User: The target is a HEPN domain-containing protein, possibly just one domain of it: MAEMSDHQDSDHFSYERTWDEIESMLDKAERKLNFHQLKMHQYRSKSKAWMFHARNFKALQGVVKTLRWTLGDKNIKHPLE

The starting binder is a nanobody: ELQLVESGGGLVQAGGSLTVSCAASGFTFSKYPMGWSRQAPGKERELVAGVDYSGVTVYADTVKGRFTISRDNAKNTLYLQMNSLKPEDTAMYYCARLDIDVDDGIYRKTYWGQGTQVTVSG

Predicted starting complex, target first:
Amino acid sequence: MAEMSDHQDSDHFSYERTWDEIESMLDKAERKLNFHQLKMHQYRSKSKAWMFHARNFKALQGVVKTLRWTLGDKNIKHPLE
Amino acid sequence: ELQLVESGGGLVQAGGSLTVSCAASGFTFSKYPMGWSRQAPGKERELVAGVDYSGVTVYADTVKGRFTISRDNAKNTLYLQMNSLKPEDTAMYYCARLDIDVDDGIYRKTYWGQGTQVTVSG
Repeated sequence: MAEMSDHQDSDHFSYERTWDEIESMLDKAERKLNFHQLKMHQYRSKSKAWMFHARNFKALQGVVKTLRWTLGDKNIKHPLE
Repeated sequence: ELQLVESGGGLVQAGGSLTVSCAASGFTFSKYPMGWSRQAPGKERELVAGVDYSGVTVYADTVKGRFTISRDNAKNTLYLQMNSLKPEDTAMYYCARLDIDVDDGIYRKTYWGQGTQVTVSG
């Protein structure tokens, strides 16, 4: 029986994402998180623009938490909680 | 013990320049987004500029291109460089820590200093 010995990439999937790439994505996610946080202070609470930025802020909180957990941040024990 | 102490306000002629500063203490300055808000008599307080720890900035449309916010995390100091000043820029300028409270939804939570007066004549 032949065993697969290596990961295989496809048109839409790769097994070779590096730690440097993950760190770069975290930096980008944190910048976007902070942008939305700042923008929330420009608009009246619950306005259309405020809600747009608040939704993005919450989504990016989850992204940042997950990336930090992936990179070994010991302060993030359960990124889904 | 959170303290935000503004300085550098004063009287300036229209078209002139002024820098206001804010000394921060009682918290880890480098971890918080900061900003400058202003309030003129009879008007609501408005955020004119904000900056996070990584250098992301936002500006009110009325000051974009004329004002520059910056921070020095080593000195726990926030700055606002104001150029091409207009009489309508006359206001009390407040240093602000720009927090978000998320306990029962998402709410802005802002801490202000006592302010520094900027008056633009002419």

Where do they meet?

Advisor: The site is mostly helical. With each chain numbered sequentially, the binder's CDR2 loop lies against target R31, N34, F35 and L38, while CDR3 covers Q37, M40, H41 and F57. All structures and changes in binding here are computed, not measured.

User: Which binds more strongly, the R108V design or the starting nanobody?

Advisor: R108V is predicted to be stronger, and it becomes the parent sequence. In CDR3, arginine rests against target M40 and H41 and hydrogen-bonds to the Y43 backbone. Valine gives up that bond but keeps the packing, suggesting that a compact nonpolar group suits this spot better than a long, charged one.

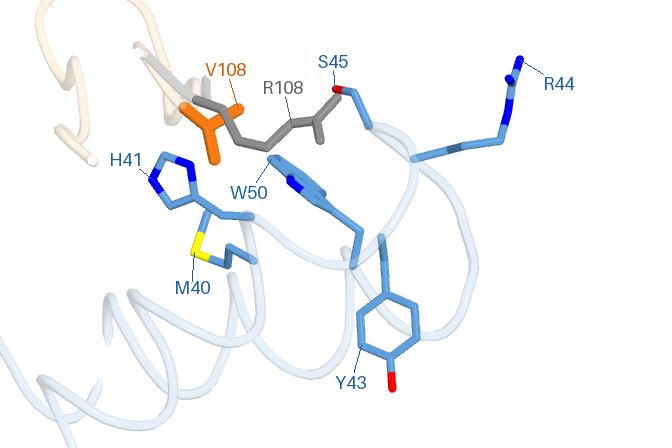
R108V, with the old side chain gray, the new one orange, and target residues including M40, H41 and Y43 blue. Throughout, dashed lines are the polar contacts of just the one model drawn; some don't hold up in repeat predictions, and the text doesn't count them.

User: Is P33V tolerated without loss of affinity?

Advisor: Yes, and predicted affinity even improves, so the swap is kept. Proline in CDR1 only grazes target Q37 and L38, whereas valine settles against both, probably filling the space better. Binder S54 also gains a hydrogen bond to target R31.

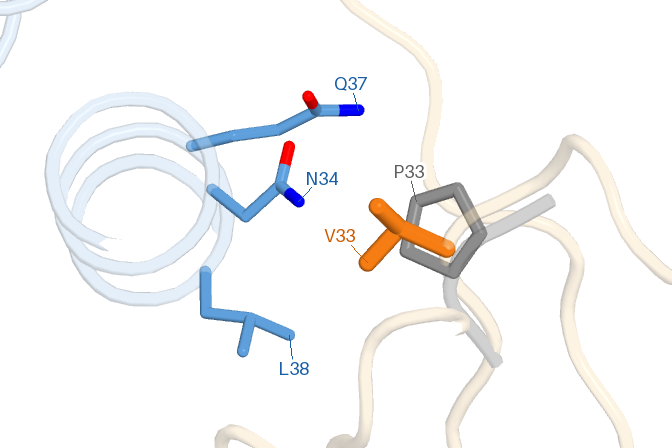
P33V beside target N34, Q37 and L38.

User: Which way does affinity move with V33A and I100L together?

Advisor: Downward in the prediction, so the parent sequence stands. Alanine retains just a faint contact with target L38, and binder S54 loses its hydrogen bonds to target R31. In CDR3, leucine meets target Q37, M40 and F57 as isoleucine does. Lost packing at position 33 is a plausible cause, but neither swap is isolated.

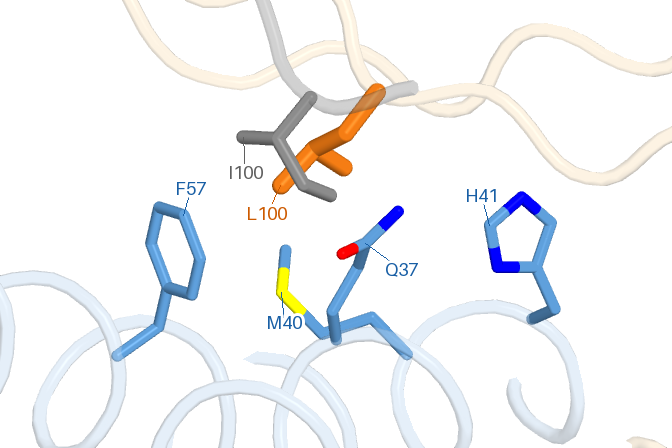
I100L among target Q37, M40, H41 and F57.

User: Should a design with V56T and V108R bind worse than the parent sequence?

Advisor: Yes, it is predicted to bind far worse, and both swaps are dropped. In CDR2, V56 lies against target R31 and F35, while the more polar threonine merely brushes F35 and L38. Arginine hydrogen-bonds to target S45 and the Y43 backbone, but binder S54 loses its bonds to target R31. The earlier comparison at 108 suggests that arginine accounts for some of the loss.

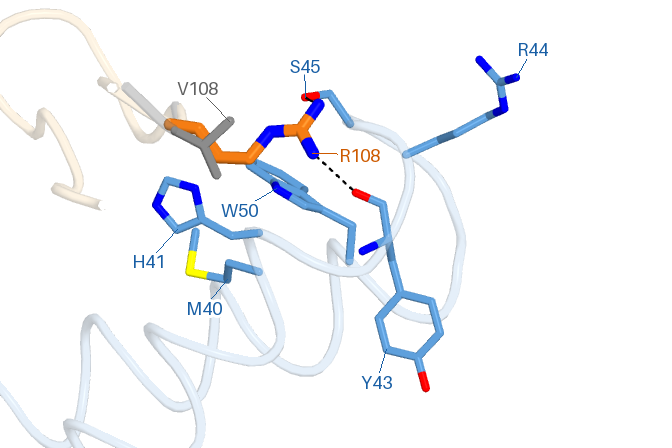
V108R near target M40, H41, Y43 and S45.

User: Would Y53L with Y59F make a stronger or weaker candidate?

Advisor: Weaker, as modelled, so neither CDR2 swap is kept. Leucine still touches target N34 but cannot make tyrosine's hydrogen bond to it, and binder D52 loses its bond to that residue too. At position 59, a backbone hydrogen bond to target Q42 fades to a slight touch. This pair alone cannot show which swap matters.

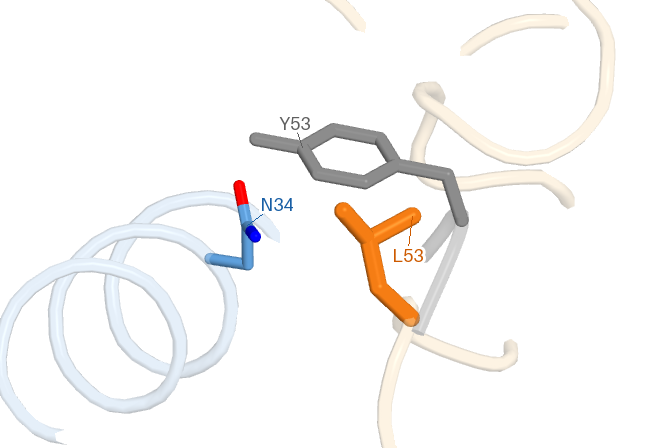
Y53L beside target N34.

User: How does D52H plus I106W rank against the parent sequence?

Advisor: The parent sequence is predicted to bind far more strongly, and it stays. Histidine in CDR2 keeps the hydrogen bond to target N34 and adds one to Q37, but binder Y53 loses its hold on target N34. In CDR3, isoleucine touches target M40, A54, F57 and K58, while tryptophan shifts to W50, M51 and A54. Added bulk at either position may disturb the fit.

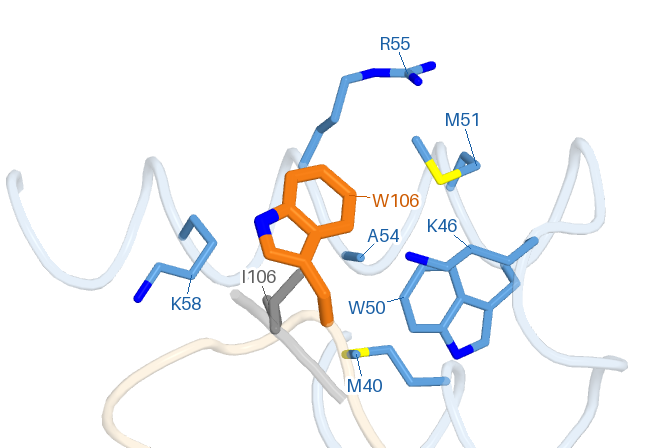
I106W with target M40, W50, M51, A54 and K58.

User: Is Y59F tolerated on its own?

Advisor: Yes, with computed affinity about unchanged, and the parent sequence keeps tyrosine. The hydrogen bond to target Q42 uses the binder's backbone and survives removal of the hydroxyl. This points to Y53L as the likelier source of the earlier pair's loss.

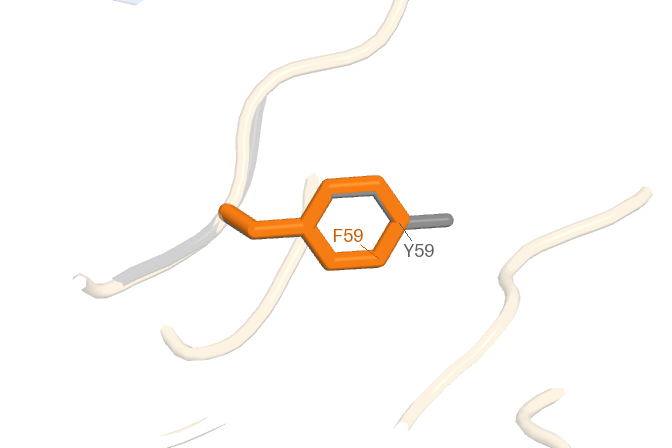
Y59F, with no target residue close enough to be drawn.

User: Where does I100Y take the affinity?

Advisor: Sharply downward, by prediction, so isoleucine stays. It nestles against target Q37, M40 and F57, where a large ring with a polar tip may not fit. That is only an inference, because the tyrosine design cannot be placed reliably on the target.

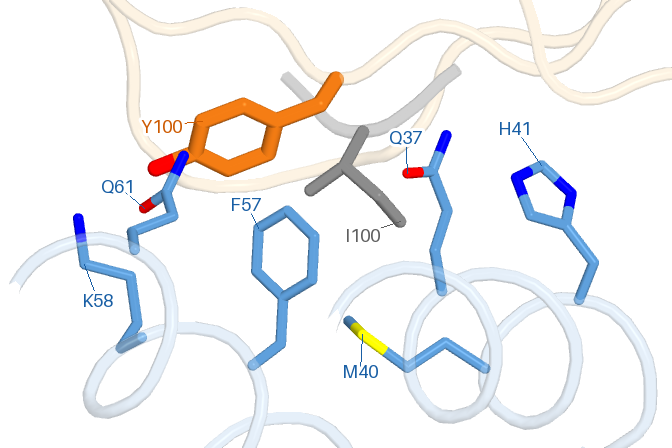
I100Y laid onto the earlier design's pose, near target Q37, M40 and F57.

User: Should D99Y bind worse than the parent sequence?

Advisor: Yes, much worse binding is expected, and the swap is set aside. This CDR3 aspartate hydrogen-bonds through its backbone to target H41. Tyrosine might alter the loop's shape, but its modelled placement is too uncertain for contacts to explain the result.

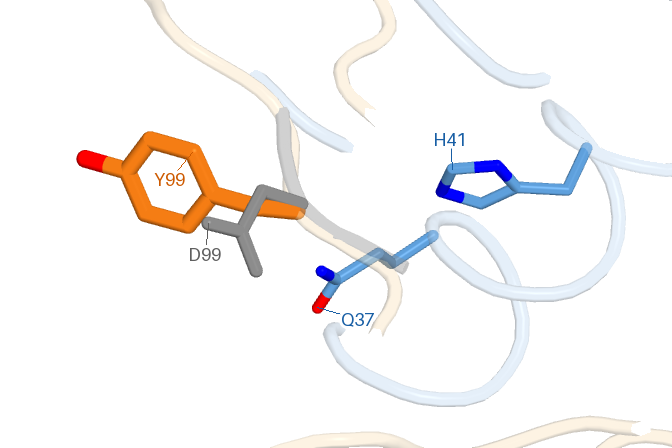
D99Y with target Q37 and H41.

User: Does Y107N reduce affinity?

Advisor: No, predicted affinity seems steady, and the parent sequence is unchanged. This CDR3 tyrosine has no consistent contact with the target, and asparagine only skims target K46 and W50. The position appears to contribute little to the interface.

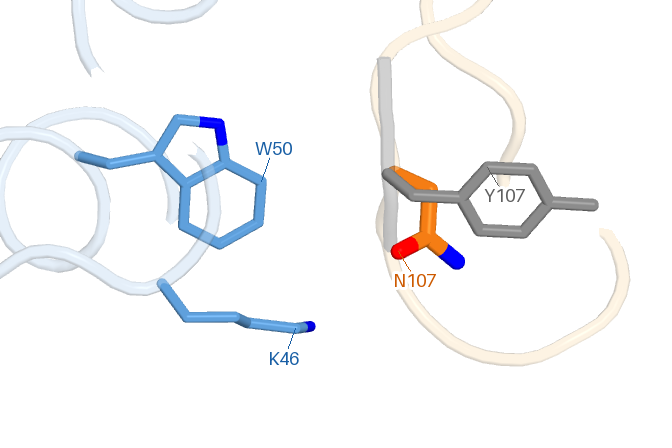
Y107N near target K46 and W50.

User: Would V58Q be a stronger or weaker candidate?

Advisor: Far weaker, according to the prediction, so valine remains in CDR2. Both side chains lie against target F35 and L38, and glutamine adds a hydrogen bond to the F35 backbone. However, binder V56 loses its packing with target F35, binder L47 its packing with target Q42, and binder S54 its backbone bond to target R31. A longer polar group on this hydrophobic patch seems to unsettle its neighbours.

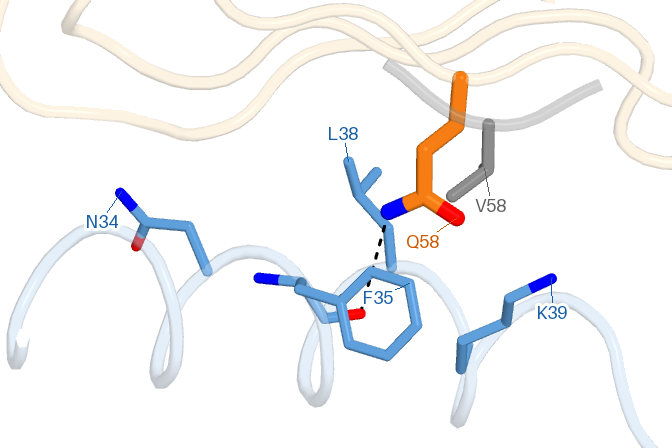
V58Q against target N34, F35, L38 and K39.

User: Between S54L and the parent sequence, which binds more strongly?

Advisor: S54L is modelled as stronger and becomes the new parent sequence. This CDR2 swap sacrifices serine's side-chain hydrogen bond to target R31 but preserves the backbone one. Leucine lies along target E30 and R31, whose carbon stems can offer nonpolar surface despite their charged tips. Binder Y53 also gains packing and a hydrogen bond with target E30, which may add to the benefit.

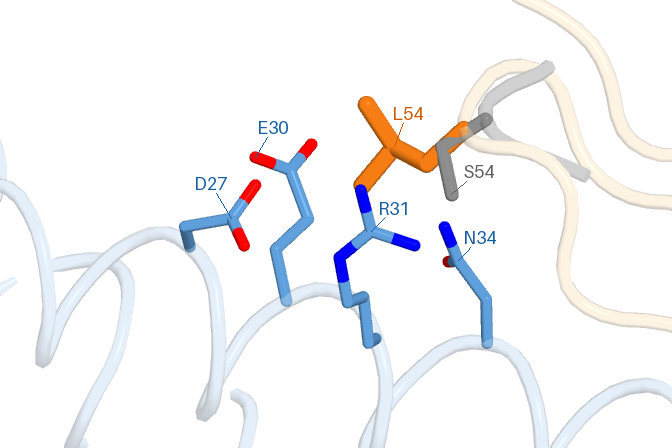
S54L beside target D27, E30, R31 and N34.

User: Can the binder take D99E without losing affinity?

Advisor: No, predicted affinity falls, and aspartate is retained. The backbone bond to target H41 persists, but binder T110 loses its own bond to that histidine. Binder V33 and I106 also lose contact with target N34 and F57, respectively. Together with D99Y, this suggests that the loop prefers a short side chain here, even when charge is conserved.

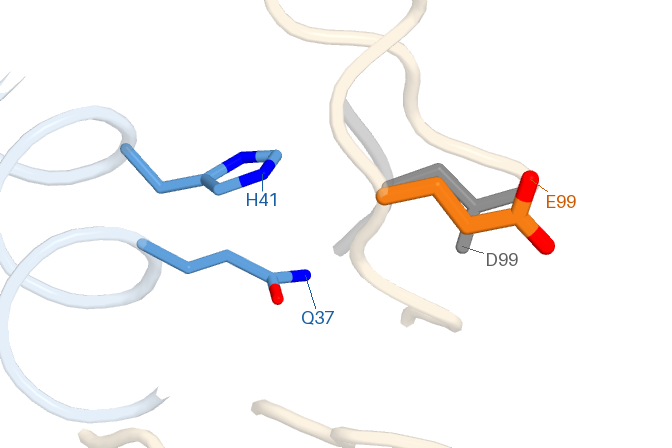
D99E near target Q37 and H41.

User: In which direction do V102P and V108I together move affinity?

Advisor: Downward, as computed, so neither CDR3 swap goes forward. V102 lightly touches target F57, K58 and Q61, while proline has no lasting contact. Isoleucine at 108 meets target M40 and H41 just as valine does. Proline could constrain the loop, or isoleucine could crowd it, but the contacts do not settle the cause.

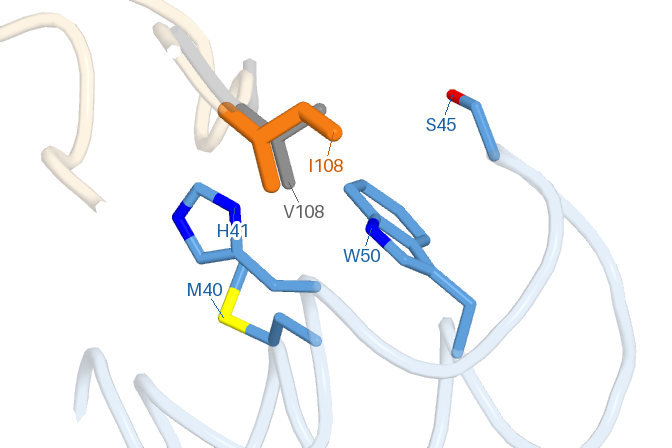
V108I with target M40, H41, S45 and W50.

User: Should we expect Y53R to bind worse than the parent sequence?

Advisor: Yes, far worse in the prediction, so tyrosine stays. It both rests against and hydrogen-bonds to target E30 and N34, whereas arginine keeps only a bond to N34. Binder L54 also loses its backbone bond to target R31, and binder V56 its contact with target F35. A positive charge near a glutamate apparently cannot replace the ring and its hydroxyl.

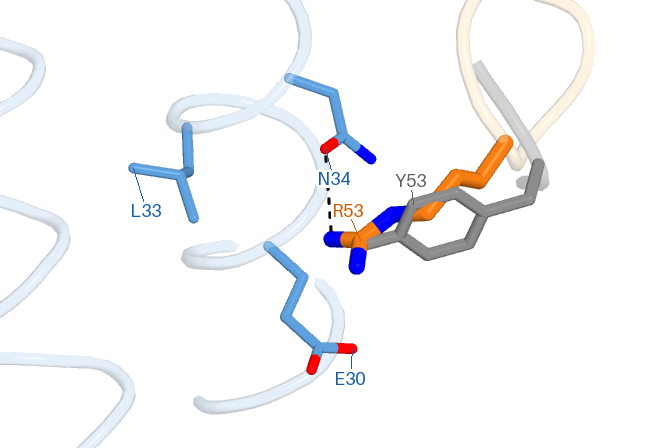
Y53R beside target E30, L33 and N34.

User: Does combining V51M and D52S reduce affinity?

Advisor: No, predicted affinity increases, and both CDR2 swaps join the parent sequence. Methionine, like valine, hardly reaches target L38, and serine preserves aspartate's packing and hydrogen bond with target N34. Binder V56 gains contact with target N34 and L38, although binder V33 loses touch with the former. The loop may sit more snugly, but neither swap can be credited alone.

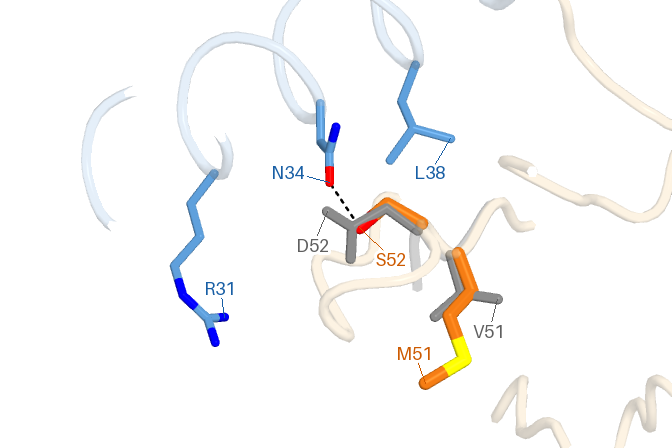
V51M and D52S near target R31, N34 and L38.

User: Is the I106V design a stronger or weaker candidate?

Advisor: Neither, as it is predicted to be about equivalent, and the parent sequence keeps isoleucine. Of target M40, A54, F57 and K58, the shorter valine retains only K58. A salt bridge from binder E44 to target R44 also disappears. The contacts do not explain why these losses cost so little.

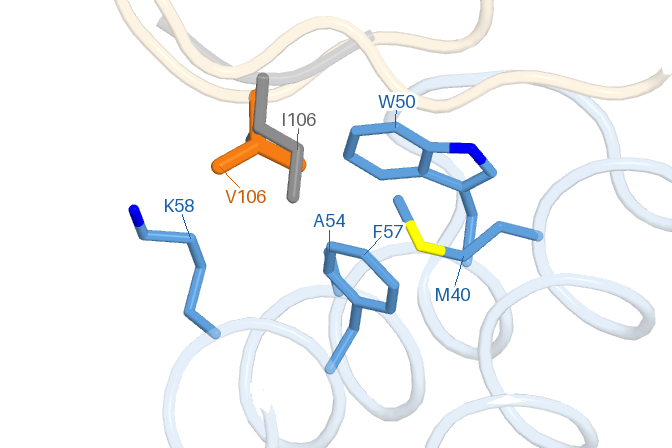
I106V among target M40, A54, F57 and K58.

User: Rank G50W against the parent sequence: which binds more strongly?

Advisor: The parent sequence, by a wide predicted margin, so glycine stays. This CDR2 glycine is only just in reach of target L38. Tryptophan reaches target H41, but binder V33 loses its packing with target Q37 and L38, and binder E44 loses its salt bridge to target R44. The large ring probably needs more room than the interface has.

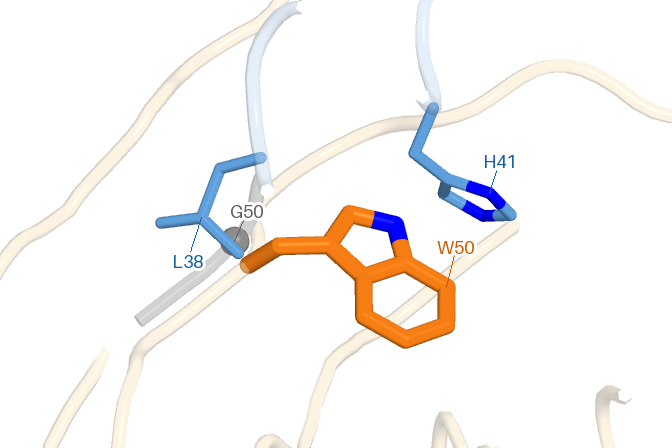
G50W beside target L38 and H41.

User: Which design comes out best overall?

Advisor: The design carrying P33V, V51M, D52S, S54L and R108V is predicted to bind far better than the start, with a confidently modelled interface.

Its sequence is: ELQLVESGGGLVQAGGSLTVSCAASGFTFSKYVMGWSRQAPGKERELVAGMSYLGVTVYADTVKGRFTISRDNAKNTLYLQMNSLKPEDTAMYYCARLDIDVDDGIYVKTYWGQGTQVTVSG

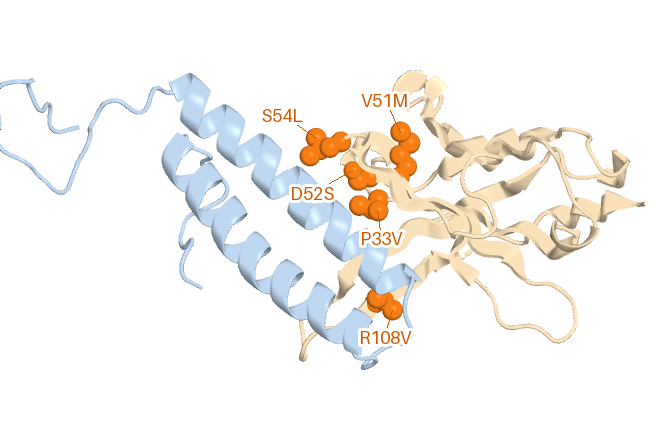
The whole final complex, with the target pale blue, the binder pale orange, and side chains that differ from the start as orange spheres.

User: What does this target want from a binder?

Advisor: The predictions favor modest nonpolar side chains across the helical face. Binder V33, V56 and V58 share target L38 and its neighbours, while binder I100 and V108 cover the area around target M40. Position 106 accepts isoleucine or valine.

Near target E30, R31 and N34, they favor tyrosine at binder position 53 for both packing and hydrogen bonds, leucine at 54, and serine at 52 in combination with methionine at 51. Backbone bonds from binder L98 and D99 hold CDR3 to target Q37 and H41, supported by binder T110. From the framework, L47 lies against target H41 and Q42, and E44 pairs with target R44.

The predictions argue against large aromatic residues at binder positions 50, 99 and 100, glutamate at 99, glutamine at 58, and arginine at 53 or 108. Several designs gain a hydrogen bond and still lose predicted affinity, so they favor swaps that fit without disturbing the surrounding packing.